Designing a nanobody against 5-carboxymethyl-2-hydroxymuconate isomerase

The target is 5-carboxymethyl-2-hydroxymuconate isomerase from Actinomycetes.

Target sequence: MPQITVEYSASLTDAFDRRAFALALHPVLAEVAGSDLGAFKTRAYRLDEAVVGDGSGEAMVHVRVALLSGRDAATKAAVSDAALTVLTEHLAGVTGQRVQATVEIAELDKDSYRKQVVGDL

Starting nanobody, numbered sequentially rather than by an antibody scheme: EVQLVESGGGVVQPGGSLRLSCAASGSILSNANLYWYRQAAGIERELIATINRSGRTDYVDSVKGRFTISRDNSENTMYLQMNSLRAEDTGLYYCAALVSSGGVFRIYWGQGTLVTVSS

Computed backbone of the complex, before any changes:
């Protein structure tokens, strides 16, 4: 039941297509992790203020992938590496800025996580 | 299209060694994330080893210290050296590669090679 958060510098608003990134990311991570594609949810937050290092003007993108608890370390590393690979390629067209791209894996407590589908199409 | 072909599976006694190979069409493995999965009968396929595009390796605890993933970009081949094999290592072993072509990401899978550890 992956919950994915993308935080990105406002300076990347035009150069970084968050929807295209999410749509490329979901099937990749579903295969790597062995998870259901339909369970992936990504939200993106534009950062009005982002400071990287000494503040000299680098931009950032940070992706947090929250997986149900109980995954082994190799699976989390594989998910993190795959997410960074997809992210890096979706940033390959950025010019005039240096971007620090990062991914972290977080855990959802599987004993307390709840999901319900409501409504129909 | 990328094709991955595993080889090197077979029957081995407990404590023995095998080296699996995964050969790829073309030279696309040099900048790919690469994986070994295994599947025991009646169980879901599990990731056991990874090597990312920068060469970092990660292993599940059950194989750490016994298995080594590596790649040889000049031969466009990935390997899994399996030492100190145990009965629970029996299963189909699949290689996989995360590849990007024209901005489209895909995971390619091999057909699997059977490893049987039996006394």
């Amino acid at each position: 039941m992956p919950q994915i958060t993308v935080e990105y510098s406002a300076s990347l608003t035009d150069a970084f297509d968050r929807r295209a990134f999410a749509l490329a990311l979901h099937p990749v991570l579903a295969e790597v992790a062995g998870s259901d594609l339909g369970a992936f949810k990504t939200r993106a937050y534009r950062l009005d203020e982002a400071v990287v290092g000494d503040g000299s003007g680098e931009a950032m993108v940070h992706v947090r992938v929250a997986l149900l608890s109980g995954r082994d370390a190799a699976t989390k590393a594989a998910v993190s590496d795959a997410a960074l690979t997809v992210l890096t390629e979706h940033l390959a067209g950025v010019t005039g800025q240096r971007v620090q791209a990062t991914v972290e894996i977080a855990e959802l407590d599987k004993d307390s996580y709840r999901k319900q589908v409501v409504g129909d199409l | 299209e990328v094709q991955l072909v595993e080889s090197g599976g077979g029957v081995v006694q407990p404590g023995g060694s095998l080296r699996l190979s995964c050969a790829a069409s073309g030279s696309i493995l040099s900048n790919a994330n690469l994986y070994w999965y295994r599947q025991a009968a009646g169980i879901e396929r599990e990731l056991i080893a990874t090597i990312n595009r920068s060469g970092r390796t990660d292993y599940v605890d059950s194989v750490k210290g016994r298995f080594t993933i590596s790649r040889d970009n000049s031969e466009n081949t990935m390997y899994l050296q399996m030492n100190s094999l145990r009965a629970e290592d029996t299963g189909l072993y699949y290689c996989a590669a995360l590849v990007s072509s024209g901005g489209v990401f895909r995971i390619y899978w091999g057909q699997g090679t059977l490893v049987t550890v039996s006394s």

Every structure and binding outcome here is predicted by computation, not measured.

1. If I introduce Asn52Lys + Ser100Asn into the binder, does binding go down? Result: Yes, predicted binding drops sharply. In the starting design, Asn52 in CDR2 hydrogen-bonds to target Asp81, and Ser100 in CDR3 to target Glu89. The variant cannot be placed reliably on the target, so its contacts are unknown, and neither swap can be blamed alone. The starting design stays.

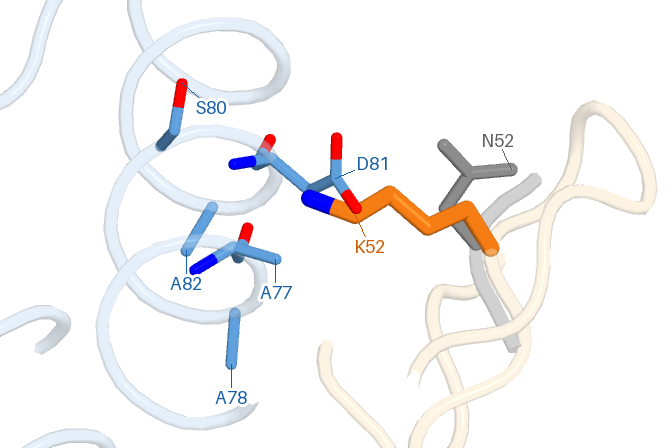
Asn52Lys laid onto the starting pose near target Ala77, Ala78 and Asp81, with the old side chain gray, the new one orange and target residues blue. Here and below, any dashes link polar atoms that lie close in one sampled model; the text follows the consensus of the predictions, so the two can differ.

2. In which direction does Ser100Leu shift affinity for the target? Result: Upward; predicted affinity rises. Serine's hydrogen bond to target Glu89 gives way to leucine packing against the same residue, and binder Ile107 gains contact with target Val32. Glutamate has a nonpolar stretch beneath its charged tip, which a longer side chain may cover better. Leu100 is carried forward.

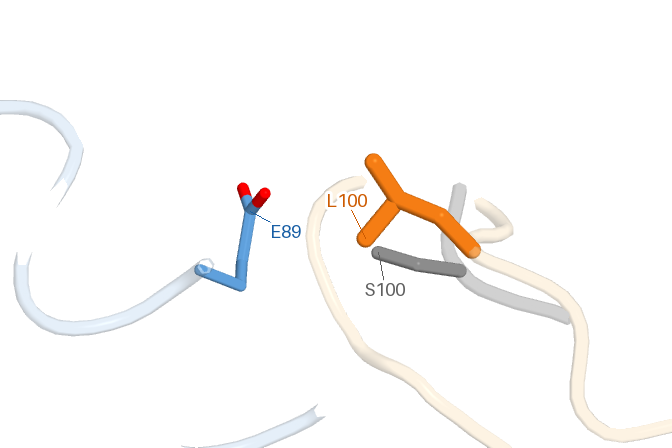
Ser100Leu beside target Glu89.

3. Hypothetically, would Ile28Thr + Asp58Tyr make this binder worse or better? Result: Better, by prediction. Binder position 28 has no lasting target contact before or after. Tyr58 rests on target Ala74 and Ala77 as aspartate did, without placing a negative charge near target Asp81. Like charges repel, but this step cannot show that removing one explains the gain. Both swaps are kept.

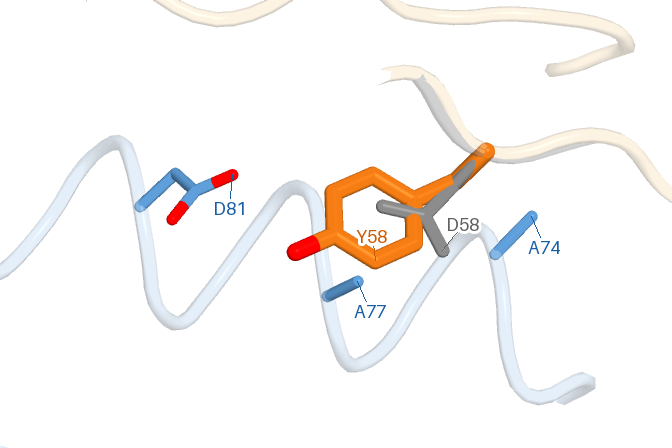
Asp58Tyr near target Ala74, Ala77 and Asp81.

4. Would you keep the Phe105Lys + Ile107Arg variant or drop it? Result: Drop it; modelled binding suffers badly. Before the swaps, Phe105 lies against target Thr85, Val86 and Glu89, and Ile107 against target Val28, Glu31 and Val32. Afterwards, no dependable bound arrangement emerges. Despite the nearby glutamates, burying charges against these valines is probably costly, though either swap could be responsible.

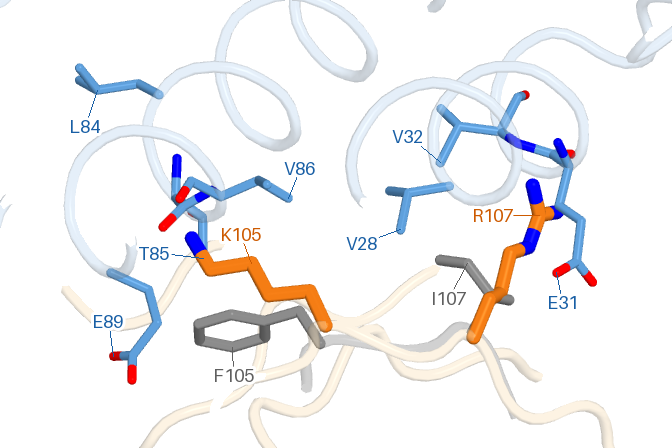
Phe105Lys + Ile107Arg laid onto the earlier pose, near target Val28, Glu31, Val32, Val86 and Glu89.

5. If I introduce Asn52Tyr, does binding go down? Result: Yes, it is predicted to drop steeply. Asn52 both touches and hydrogen-bonds to target Asp81, whereas the tyrosine variant has no trustworthy placement. A large ring probably cannot reproduce the short amide's bonding geometry, even with a hydroxyl at its tip. Asn52 stays.

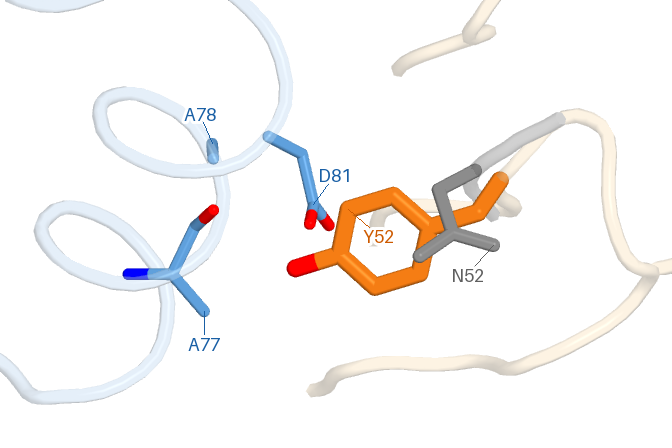
Asn52Tyr laid onto the earlier pose, near target Ala77, Ala78 and Asp81.

6. Which way does Tyr58Gly + Tyr59Asn shift affinity? Result: Neither way; predicted affinity is about unchanged. Gly58 gives up the packing on target Ala74 and Ala77, merely grazing Ala74. Position 59, already brushing Ala74, now brushes target Asp72 too. Binder Tyr35 loses target Ala78, while binder Asp61 gains a backbone hydrogen bond to Asp72 despite their like charges. Gains and losses may cancel, and neither swap is kept.

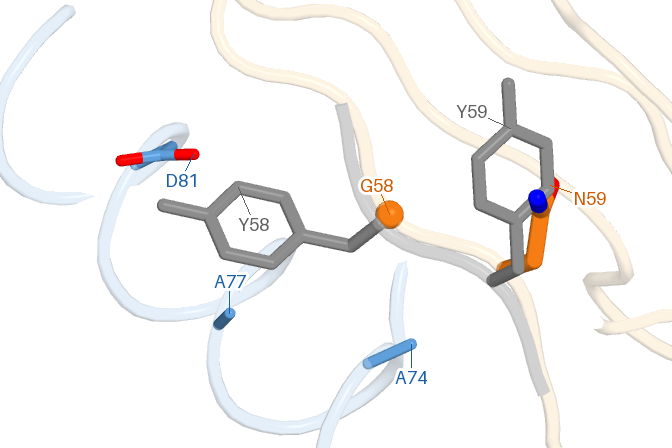
Tyr58Gly + Tyr59Asn with target Ala74, Ala77 and Asp81.

7. Would Arg53Asn + Leu100Arg make this binder worse or better? Result: Neither, in the prediction. Arg100 keeps the packing against target Glu89 and adds a salt bridge to it. However, Asn53 hardly reaches target Thr85, where arginine rested, and binder Phe105 loses target Val86. The salt bridge may be offset by these losses, or may simply add little. The best design so far stands.

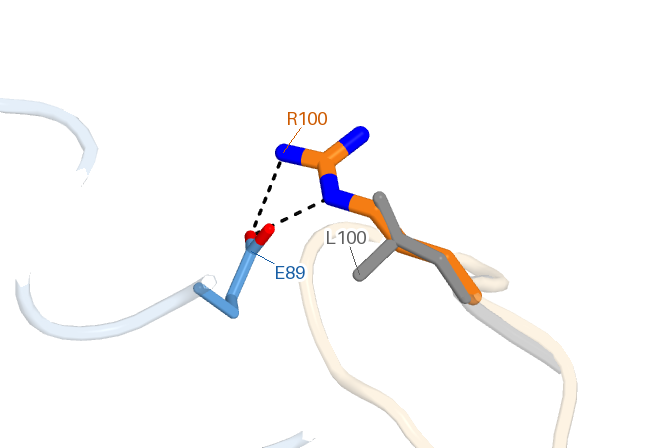
Leu100Arg beside target Glu89.

8. Would you keep Tyr58Asp + Ile107Val or drop it? Result: Either way; computed binding hardly shifts. Asp58 still meets target Ala74 and Ala77 but returns a negative charge near target Asp81. The shorter Val107 holds target Val28 and Glu31 while losing Val32. The contacts do not explain why this costs so little, and the outcome cautions against crediting step 3 to charge relief. Neither swap is adopted.

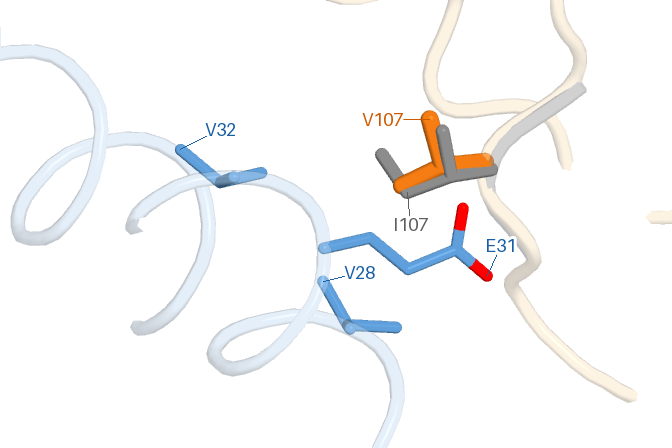
Ile107Val near target Val28, Glu31 and Val32.

9. If I introduce Ala32Val + Phe105Leu, does binding go down? Result: No, predicted binding goes up. Binder position 32, in CDR1, makes no persistent target contact with either side chain. Leu105 covers target Thr85, Val86 and Glu89, just as phenylalanine did. Leucine might fit more comfortably, or valine might steady its loop, but the contacts do not settle it. Both swaps join the best design so far.

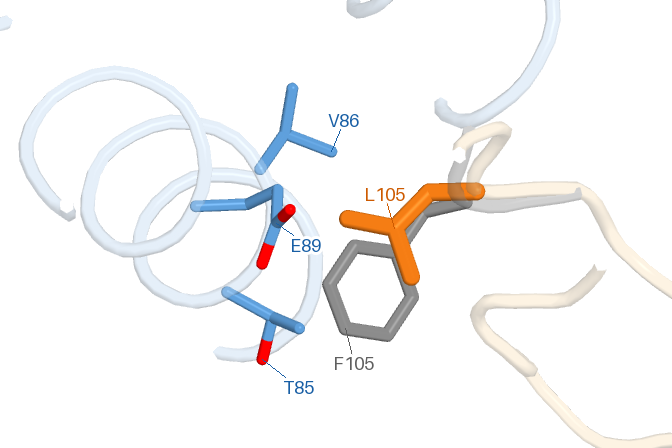
Phe105Leu near target Thr85, Val86 and Glu89.

10. In which direction does Ser54Asp + Ile107Val move affinity? Result: Neither; affinity is expected to stay about level. Binder position 54 has no steady hold on the target in either form. Val107 again loses target Val32, and binder Tyr37 also stops packing there. A slightly smaller hydrophobic residue at 107 seems tolerable, but the swaps are not carried forward.

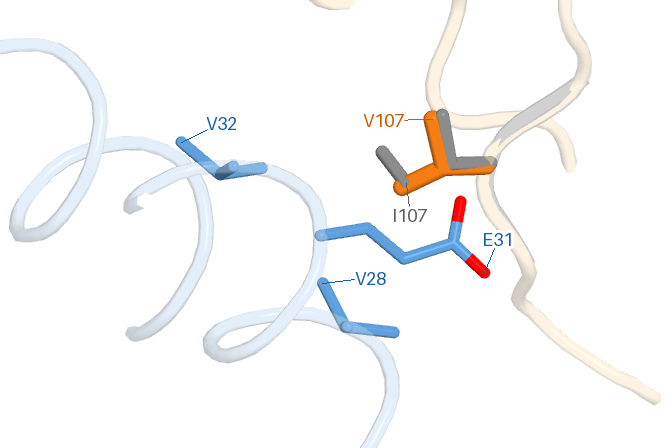
Ile107Val with target Val28, Glu31 and Val32.

11. Hypothetically, would Tyr58Ile + Leu105Lys make binding worse or better? Result: Far worse, as modelled. Ile58 retains target Ala74 and Ala77, but Lys105 loses leucine's hold on target Thr85, Val86 and Glu89. Binder Tyr35, Tyr37 and Leu47 stop packing against target Ala78, Val32 and Thr75, respectively. New contacts from binder Leu100 to target Thr85 and binder Arg106 to target Val28 do not compensate. Lys105, shared with step 4, is the likelier cause, though it is not isolated. Both swaps are discarded.

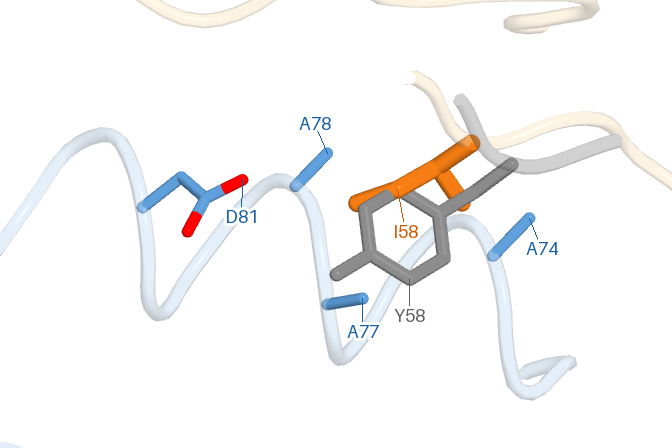
Tyr58Ile near target Ala74, Ala77, Ala78 and Asp81.

12. Would you keep the Tyr59Gln + Arg106His variant or drop it? Result: Either way; predicted binding stays much the same. Tyr59 only skims target Ala74, and glutamine skims both it and target Asp72. His106 loses arginine's faint touch on target Val28, and binder Ile107 also slips off that valine. Both swapped positions appear peripheral, and the best design so far is unchanged.

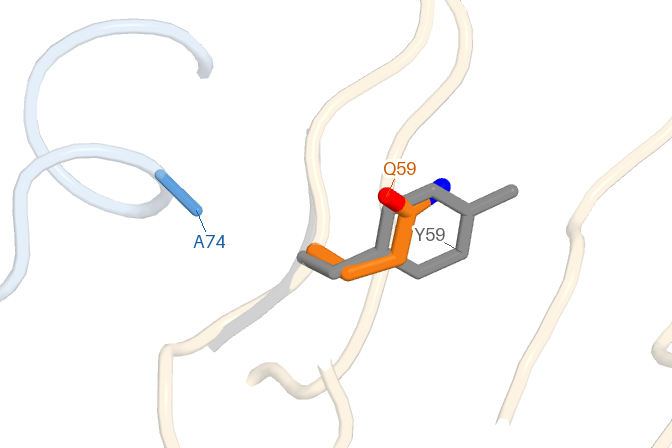
Tyr59Gln beside target Ala74.

13. If I introduce Asn52Leu + Arg53Lys, does binding go down? Result: Yes, computed binding falls a long way. Leu52 still touches target Asp81 but cannot hydrogen-bond through its side chain, and Lys53 loses arginine's contact with target Thr85. Binder Asn33 also loses its bond to the Asp81 backbone, and binder Tyr35 leaves target Val32 and Ala78. This step alone cannot separate the swaps, and neither is kept.

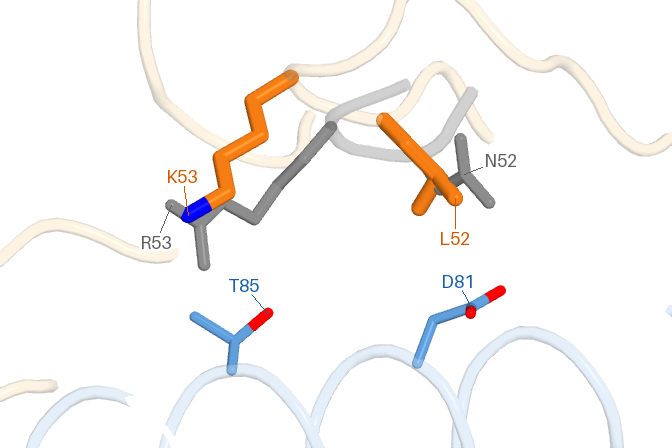
Asn52Leu + Arg53Lys near target Asp81 and Thr85.

14. Which way does Arg53Gln + Tyr58Phe shift affinity? Result: Neither way; modelled affinity holds about steady. Gln53 stays against target Thr85 and adds a hydrogen bond to it. Phe58 covers target Ala74 and Ala77 as tyrosine does, suggesting that the hydroxyl is dispensable beside these nonpolar residues. The swaps are left behind.

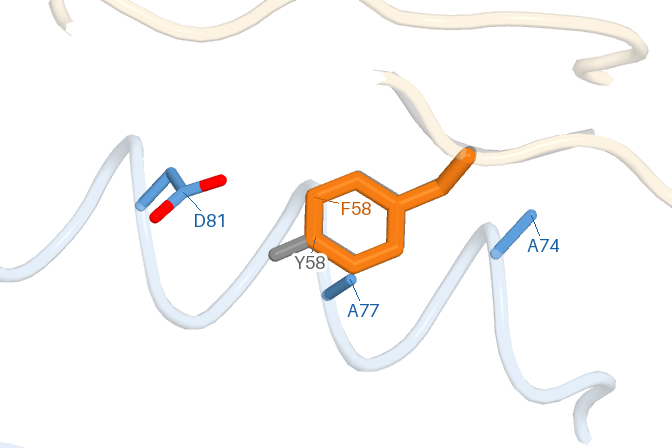
Tyr58Phe near target Ala74, Ala77 and Asp81.

15. Would Asn52Leu alone make this binder worse or better? Result: Much worse, by prediction. Contact with target Asp81 survives, but the hydrogen bond does not. As in step 13, binder Asn33 loses the Asp81 backbone and binder Tyr35 loses target Val32 and Ala78, so this swap is enough to cause those losses. Leucine is close to asparagine in size, which suggests that the amide's bond positions the neighboring interface. Asn52 stays.

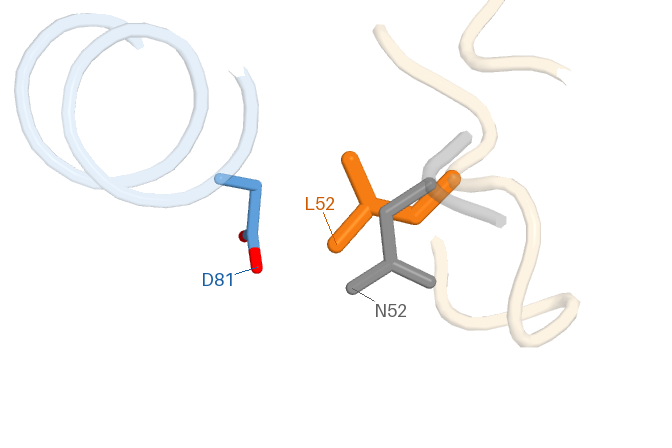
Asn52Leu beside target Asp81.

16. Would you keep Arg53Tyr + Leu100Tyr or drop it? Result: Either way; expected binding barely moves. Position 53 trades target Thr85 for Asp81, and Tyr100 leans on target Glu89 as leucine does. Binder Tyr37, Leu105 and Ile107 lose their packing with target Val32, Glu89 and Val28, respectively. The rings may make up for this, though the contacts leave it unclear. Neither swap is retained.

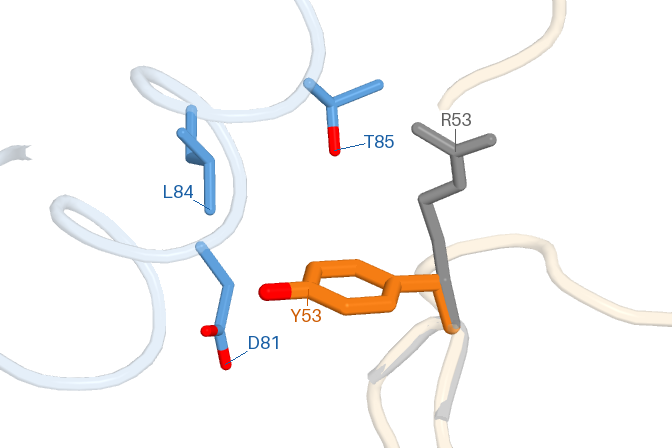
Arg53Tyr near target Asp81, Leu84 and Thr85.

17. If I introduce Tyr35Ile + Tyr58Trp, does binding go down? Result: Yes, predicted binding drops. Ile35 keeps target Val32 but misses Ala78, while Trp58 preserves the contacts with target Ala74 and Ala77. Binder Asn33 loses its hydrogen bonds to target Asp81 and Thr85, and binder Tyr37 its packing on target Val32. Fresh contacts from binder Leu47, Leu98 and Leu105 do not recover the loss. Position 58 has seemed tolerant, so Ile35 is the stronger suspect, but tryptophan's bulk may contribute. Both are dropped.

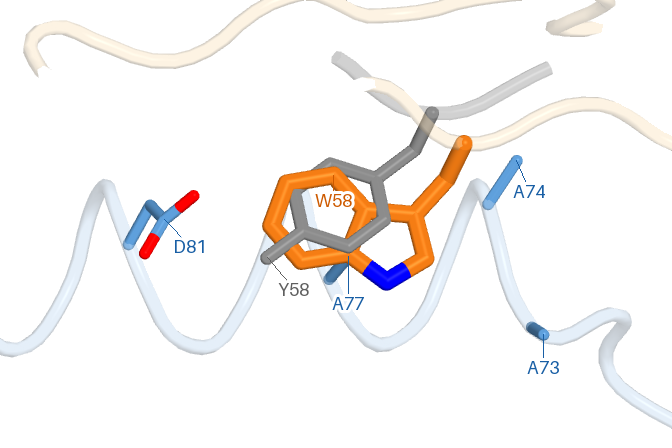
Tyr58Trp near target Ala73, Ala74, Ala77 and Asp81.

18. In which direction does Leu98Tyr + Ile107Val shift affinity? Result: Downward; predicted affinity plunges. Leu98 nestles among target Val28, Ala82 and Thr85, with Ile107 against target Val28, Glu31 and Val32. The variant yields no convincing complex. Because Val107 is tolerated in steps 8 and 10, the likelier problem is Tyr98, perhaps too large for leucine's space. Neither swap is kept.

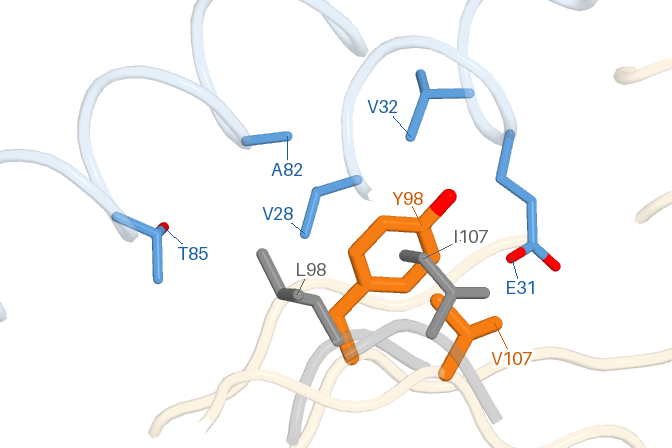
Leu98Tyr + Ile107Val laid onto the earlier pose, near target Val28, Glu31, Val32, Ala82 and Thr85.

19. Hypothetically, would Leu105Ile make this binder worse or better? Result: Neither better nor worse, as computed. Isoleucine keeps target Thr85 and Val86 but loses Glu89. Nonpolar coverage here may matter more than where the side chain branches. Leu105 stays.

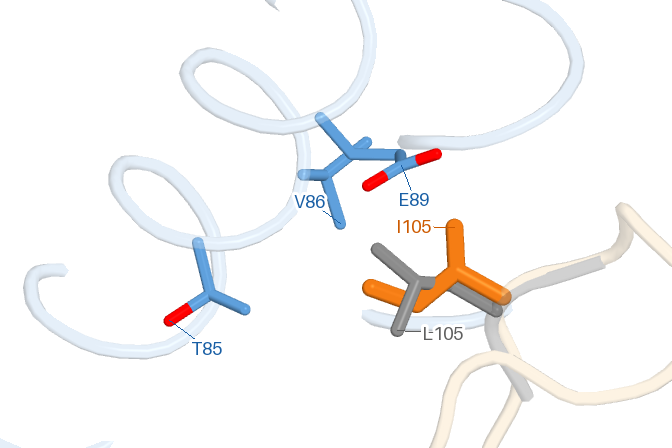
Leu105Ile near target Thr85, Val86 and Glu89.

The best design overall comes from step 9 and carries Ile28Thr + Ala32Val + Asp58Tyr + Ser100Leu + Phe105Leu. It is predicted to bind far better than the starting nanobody, and its interface is modelled with confidence.

Final sequence: EVQLVESGGGVVQPGGSLRLSCAASGSTLSNVNLYWYRQAAGIERELIATINRSGRTYYVDSVKGRFTISRDNSENTMYLQMNSLRAEDTGLYYCAALVLSGGVLRIYWGQGTLVTVSS

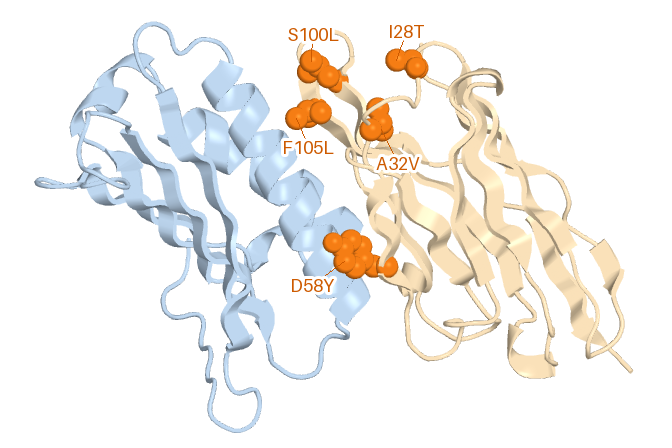
The whole final complex, with the target pale blue, the binder pale orange and side chains that differ from the start as orange spheres.

What does this target want from a binder? The predictions favor a precise polar anchor with nonpolar packing around it, on a largely helical site. Binder Asn52 hydrogen-bonds to target Asp81, and every variant replacing it fares far worse. Binder Asn33 bonds to the Asp81 backbone and target Thr85, while binder Tyr35 spans target Val32 and Ala78. Framework residues Tyr37, Leu47 and Trp109 engage target Val32, Thr75 and Glu31, respectively, although they and Asn33 are never varied.

In the binder's CDR3, the predictions favor medium-sized hydrophobic side chains: leucine at 98, leucine or isoleucine at 105, and isoleucine or valine at 107. Position 100 does better with leucine packing against target Glu89 than with serine bonding to it, and also appears to accept arginine or tyrosine. Binder positions 53, 58 and 59 seem fairly permissive, and the contributions of binder Thr28 and Val32 remain unresolved.

Above all, the predictions argue against replacing Asn52. Less directly, because the evidence comes from paired swaps, they disfavor a bulky ring at 98, a smaller residue at 35, and positive charges at 105 or 107, however inviting the target's nearby glutamates look.